Designing a minibinder for a mitochondrial inner membrane protease subunit

The starting design is an 83-residue minibinder with no reliably predicted placement on its target, a mitochondrial inner membrane protease subunit from sordariomyceta. All structures and binding effects here are computed, not measured.

Target: MPLPQFLKHRHASAPLLILSTTLKTFFFTHLFLTHIYTLKATRGPSMLPTLEVFGDSVLISRYFRRGRDVKVGDVVSFDSVVVAGEEVIKRVVGMQGDFVVLQDEAGRGEKMLQVPEGHCWVVGDNLSASRDSRHFGPMPMAVIKGKVVAKVFPWSERRWMADGLRLVETY

Starting binder: MDKVYSLVVPPDENILIALVKREDGTDIYVFFDIDLEDLSFELAEIYDAKTGEEIDPDSYSYDFQKDRIKRVLKRVKKLLESR

Each round makes swaps in the baseline, the best binder so far.

What do V9A and D27V do together? Both are strand positions, with no dependable contacts yet. The calculation is indifferent to the pair. The placement stays uncertain, and neither swap is kept.

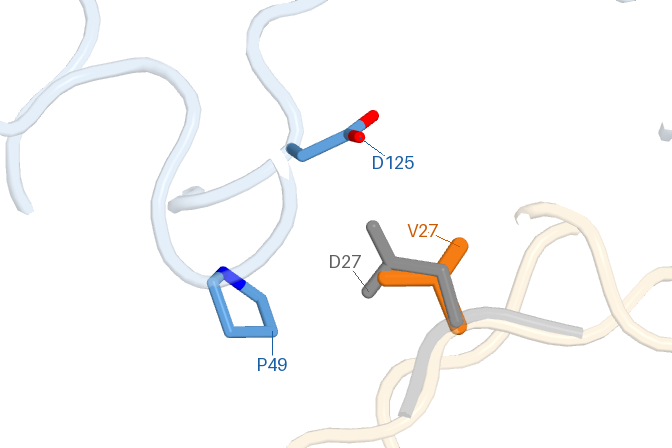
D27V near target Pro49 and Asp125, with the old binder overlaid on the new pose, the old side chain gray, the new one orange and target residues blue. These views use one predicted model apiece and draw its polar contacts as dashes; the text follows the consensus of the predictions, so the two can differ.

How does K50M fare? Binder Lys50 is a loop residue with no known partner. The swap is favored by the calculation and enters the baseline. The binder now has a credible placement, with Met50 against target Pro49 and Thr50. An uncharged chain may help it settle there at this stage.

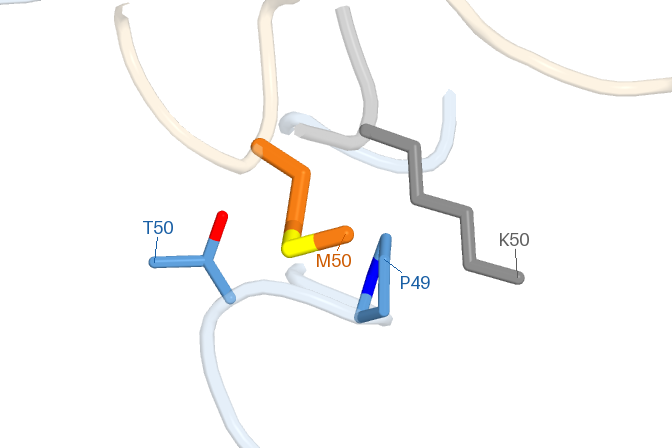
K50M with target Pro49 and Thr50.

What about L7Y with R83Q? Binder Leu7, in the first strand, forms a backbone hydrogen bond with target Val101, while the terminal Arg83 has no lasting partner. The pair is predicted to boost binding, and both are kept. Tyr7 retains the bond and also rests against Val101, and Gln83 hydrogen-bonds to target Gln114. Binder Leu19 and Tyr29 lose contact with target Leu127 and Val93, respectively. Either swap could account for the gain.

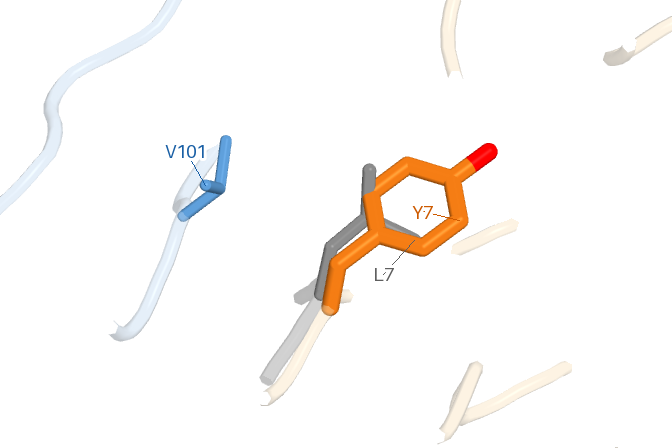
L7Y with target Val101.

What happens with E45T? Binder Glu45, in the fourth strand, forms a salt bridge with target Arg166. Predicted binding is essentially unchanged, so Glu45 stays. Threonine only grazes target Val168, which binder Phe31 now contacts. The bridge seems dispensable, or the new packing offsets its loss.

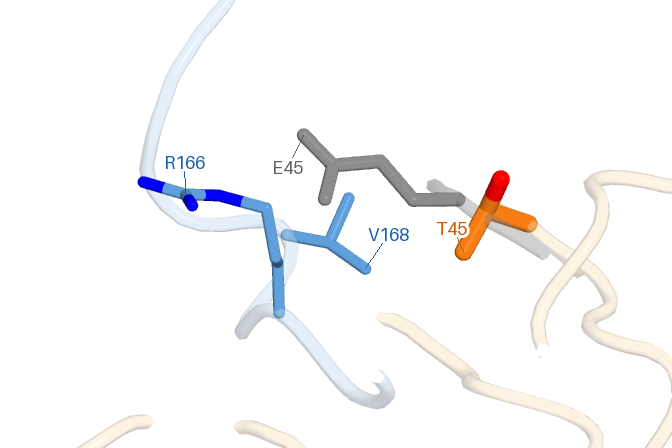
E45T with target Arg166 and Val168.

How does A49L compare? Binder Ala49, in a loop, brushes target Arg91 and Asp125. The variant performs about equally in silico and is set aside. Leucine leans on Asp125, but a charged partner probably offers little reward for hydrophobic bulk.

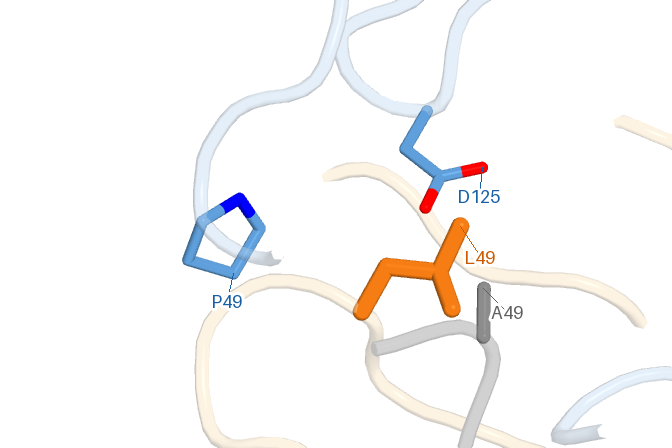
A49L with target Pro49 and Asp125.

What does P10Y do? Binder Pro10 ends the first strand, lying against target Asp98. The modelled interface improves, and Tyr10 joins the baseline. The binder shifts, and tyrosine contacts target Val72, Asp98 and Val168 while hydrogen-bonding to the Val93 backbone. Binder Ser6 gains a hydrogen bond to the target's Val101 backbone, though binder Glu13 nears the similarly charged Asp98. Reaching the hydrophobic valines plausibly drives the gain.

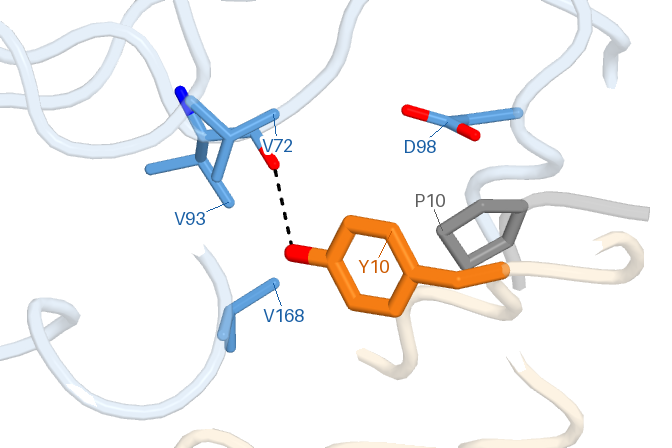
P10Y with target Val72, Val93, Asp98 and Val168.

What follows from V8S? Binder Val8, in the first strand, only skims target Val93 and Phe99. The swap is strongly disfavored by the calculation and is dropped. The binder no longer has a reliable placement. Valine favors strand structure and suits nonpolar surroundings, so small, polar serine may undermine both the strand and its seating.

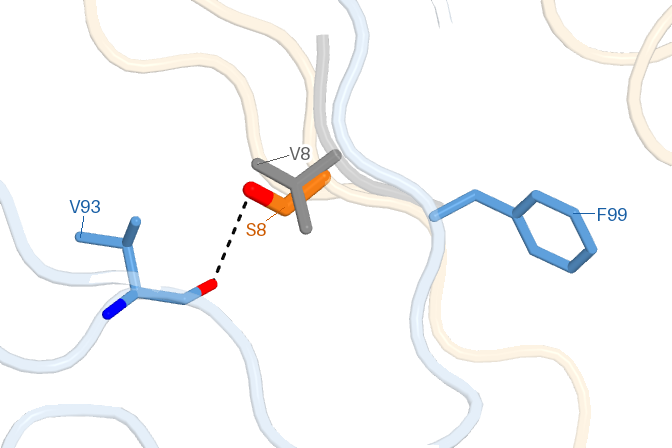
V8S with target Val93 and Phe99.

And Y5L? Binder Tyr5, earlier in that strand, rests on target Leu127. Expected affinity hardly moves, and Tyr5 remains. Leucine makes the same contact, suggesting that nonpolar surface is enough here.

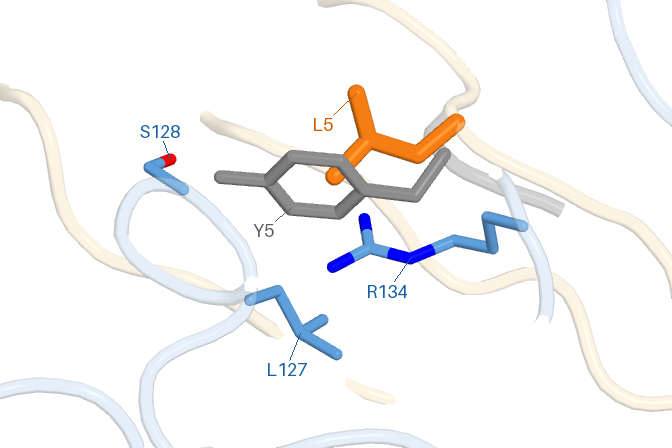
Y5L with target Leu127, Ser128 and Arg134.

What does Y7W bring? Binder Tyr7 meets target Val101 through both backbone and side chain. The result is a tie in silico, so tyrosine stays. Tryptophan preserves both interactions, and binder Leu79 gains contact with target Met112. The larger ring apparently adds little.

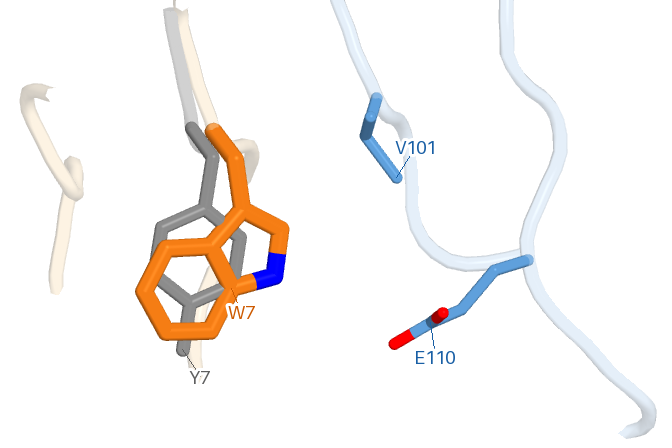
Y7W with target Val101 and Glu110.

How about Y7P? This replaces the same tyrosine, with its bond and packing to target Val101. The modelled interface deteriorates sharply, and the swap is discarded. Proline still shows both interactions, so the contacts do not explain the drop. It lacks a backbone NH and restricts backbone shape, which may strain the strand pairing.

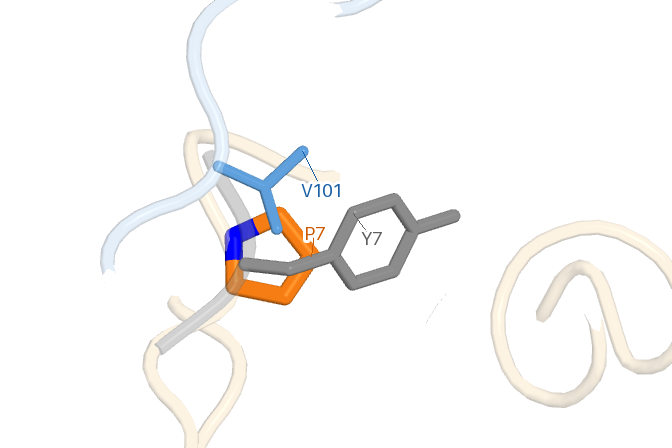
Y7P with target Val101.

Where does Y10L lead? Binder Tyr10 touches target Val72, Asp98 and Val168 and bonds to the Val93 backbone. The variant outperforms in silico and becomes the baseline. Leucine keeps the packing without the hydrogen bond. Binder Val8 now presses on Val93, binder Asp27 hydrogen-bonds to the target's Leu127 backbone, and binder Tyr29 to target Asp125. A more compact hydrophobic group probably lets the surfaces fit more closely.

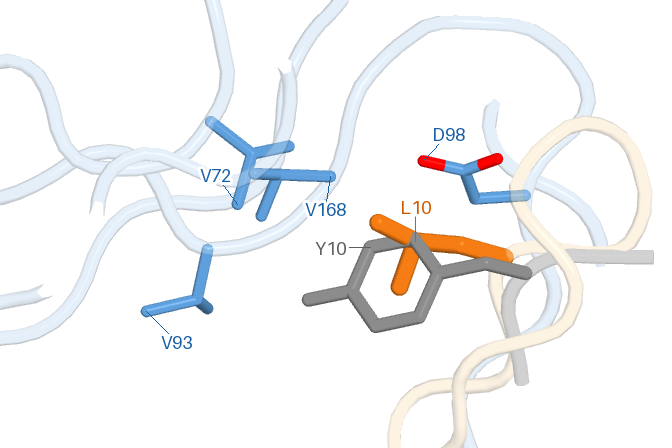
Y10L with target Val72, Val93, Asp98 and Val168.

What is the effect of L10K? Binder Leu10 sits among target Val72, Asp98 and Val168. The swap is expected to reduce affinity, so leucine stays. Lysine forms a salt bridge with Asp98, and binder Glu13 no longer crowds that charge, but the Val168 contact disappears. Binder Val8 also loses target Val100, and binder Tyr29 its bond to Asp125. Hydrophobic fit seems to outweigh charge pairing here.

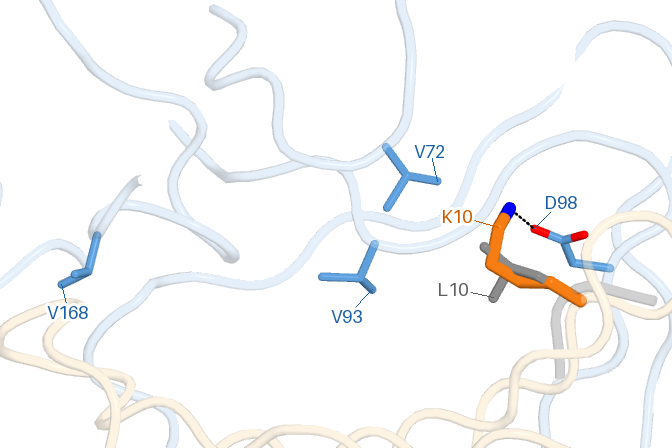
L10K with target Val72, Val93, Asp98 and Val168.

How does L19F play out? Binder Leu19, in the second strand, touches target Leu127 in the current baseline. The swap is predicted to diminish binding greatly and is rejected. Phenylalanine meets target Val93 instead. Binder Ser6 and Asp27 lose their hydrogen bonds to the backbones of target Val101 and Leu127, and binder Val8 loses Val100. The ring may wedge the surfaces apart.

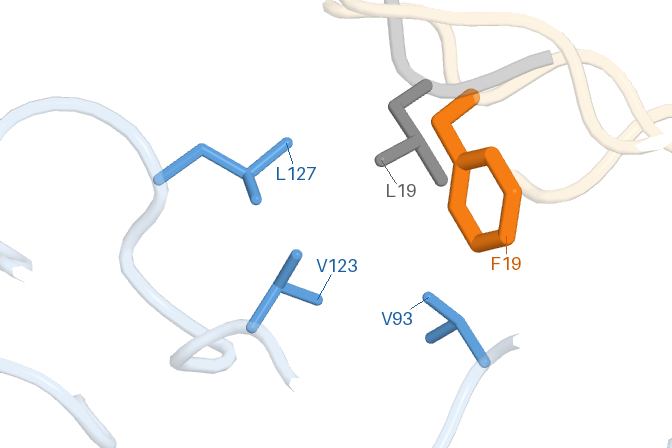
L19F with target Val93, Val123 and Leu127.

What comes of D33Y? Binder Asp33, in the third strand, has no consistent target partner. The calculation shows no clear preference, and Asp33 stays. Tyrosine reaches target Leu167 and Tyr171, but these apparently peripheral contacts seem to count for little.

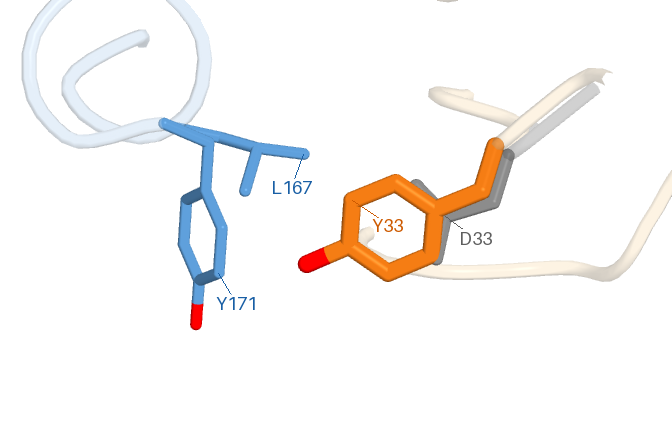
D33Y with target Leu167 and Tyr171.

What about the reversal, M50K? Binder Met50 now lies against target Leu48, Pro49 and Asn126. Predicted binding holds roughly level, and methionine is retained. Lysine keeps the Pro49 and Asn126 contacts. Methionine's earlier advantage may have mattered mainly before the rest of the interface was established.

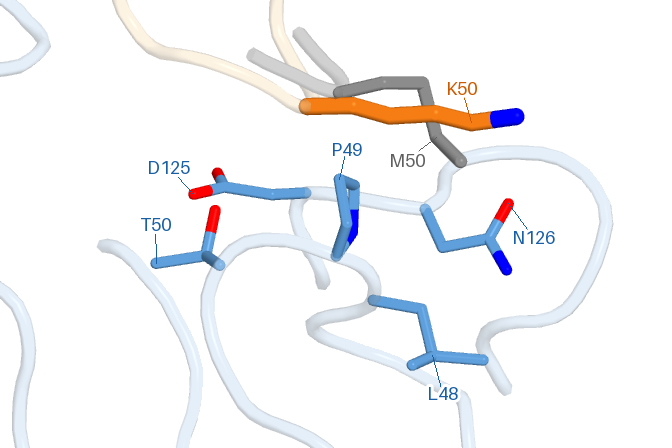
M50K with target Leu48, Pro49, Thr50, Asp125 and Asn126.

The best design carries L7Y, P10L, K50M and R83Q. It far outperforms the start in silico, and its interface is confidently predicted.

Final binder: MDKVYSYVVLPDENILIALVKREDGTDIYVFFDIDLEDLSFELAEIYDAMTGEEIDPDSYSYDFQKDRIKRVLKRVKKLLESQ

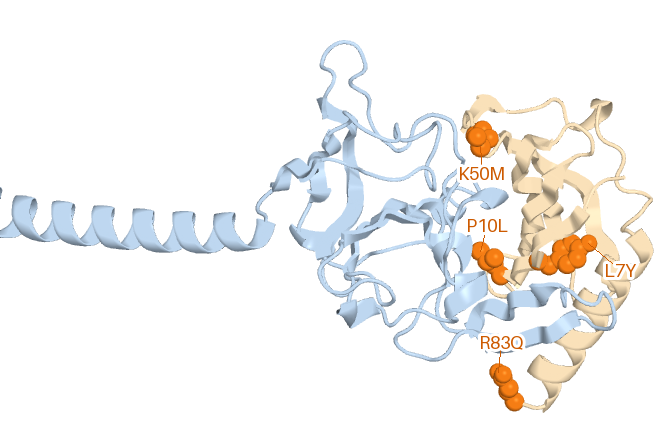
The final complex, target pale blue and binder pale orange, with side chains that differ from the start as orange spheres.

The predictions favor a binder strand that pairs with the target's, through backbone bonds from binder residues 7 and 9 to Val101 and Phe99. Tyrosine or tryptophan suits position 7, and tyrosine or leucine suits position 5 against target Leu127. Position 8 favors valine against target Val93 and Val100. Position 10 does best with leucine among target Val72, Asp98 and Val168, and position 19 favors leucine beside target Leu127.

Around this core, binder Asp27 and Tyr29 hydrogen-bond to the target's Asp125 to Ser128 stretch. The binder's helix covers target Phe99, Val101 and Met112 with largely hydrophobic side chains, and its Arg68 pairs with target Glu110, though these helix residues are untested. Binder positions 33, 45 and 49 tolerate the alternatives tried, as does 50 once the interface is established. The predictions argue against proline at 7, serine at 8, lysine at 10 and phenylalanine at 19.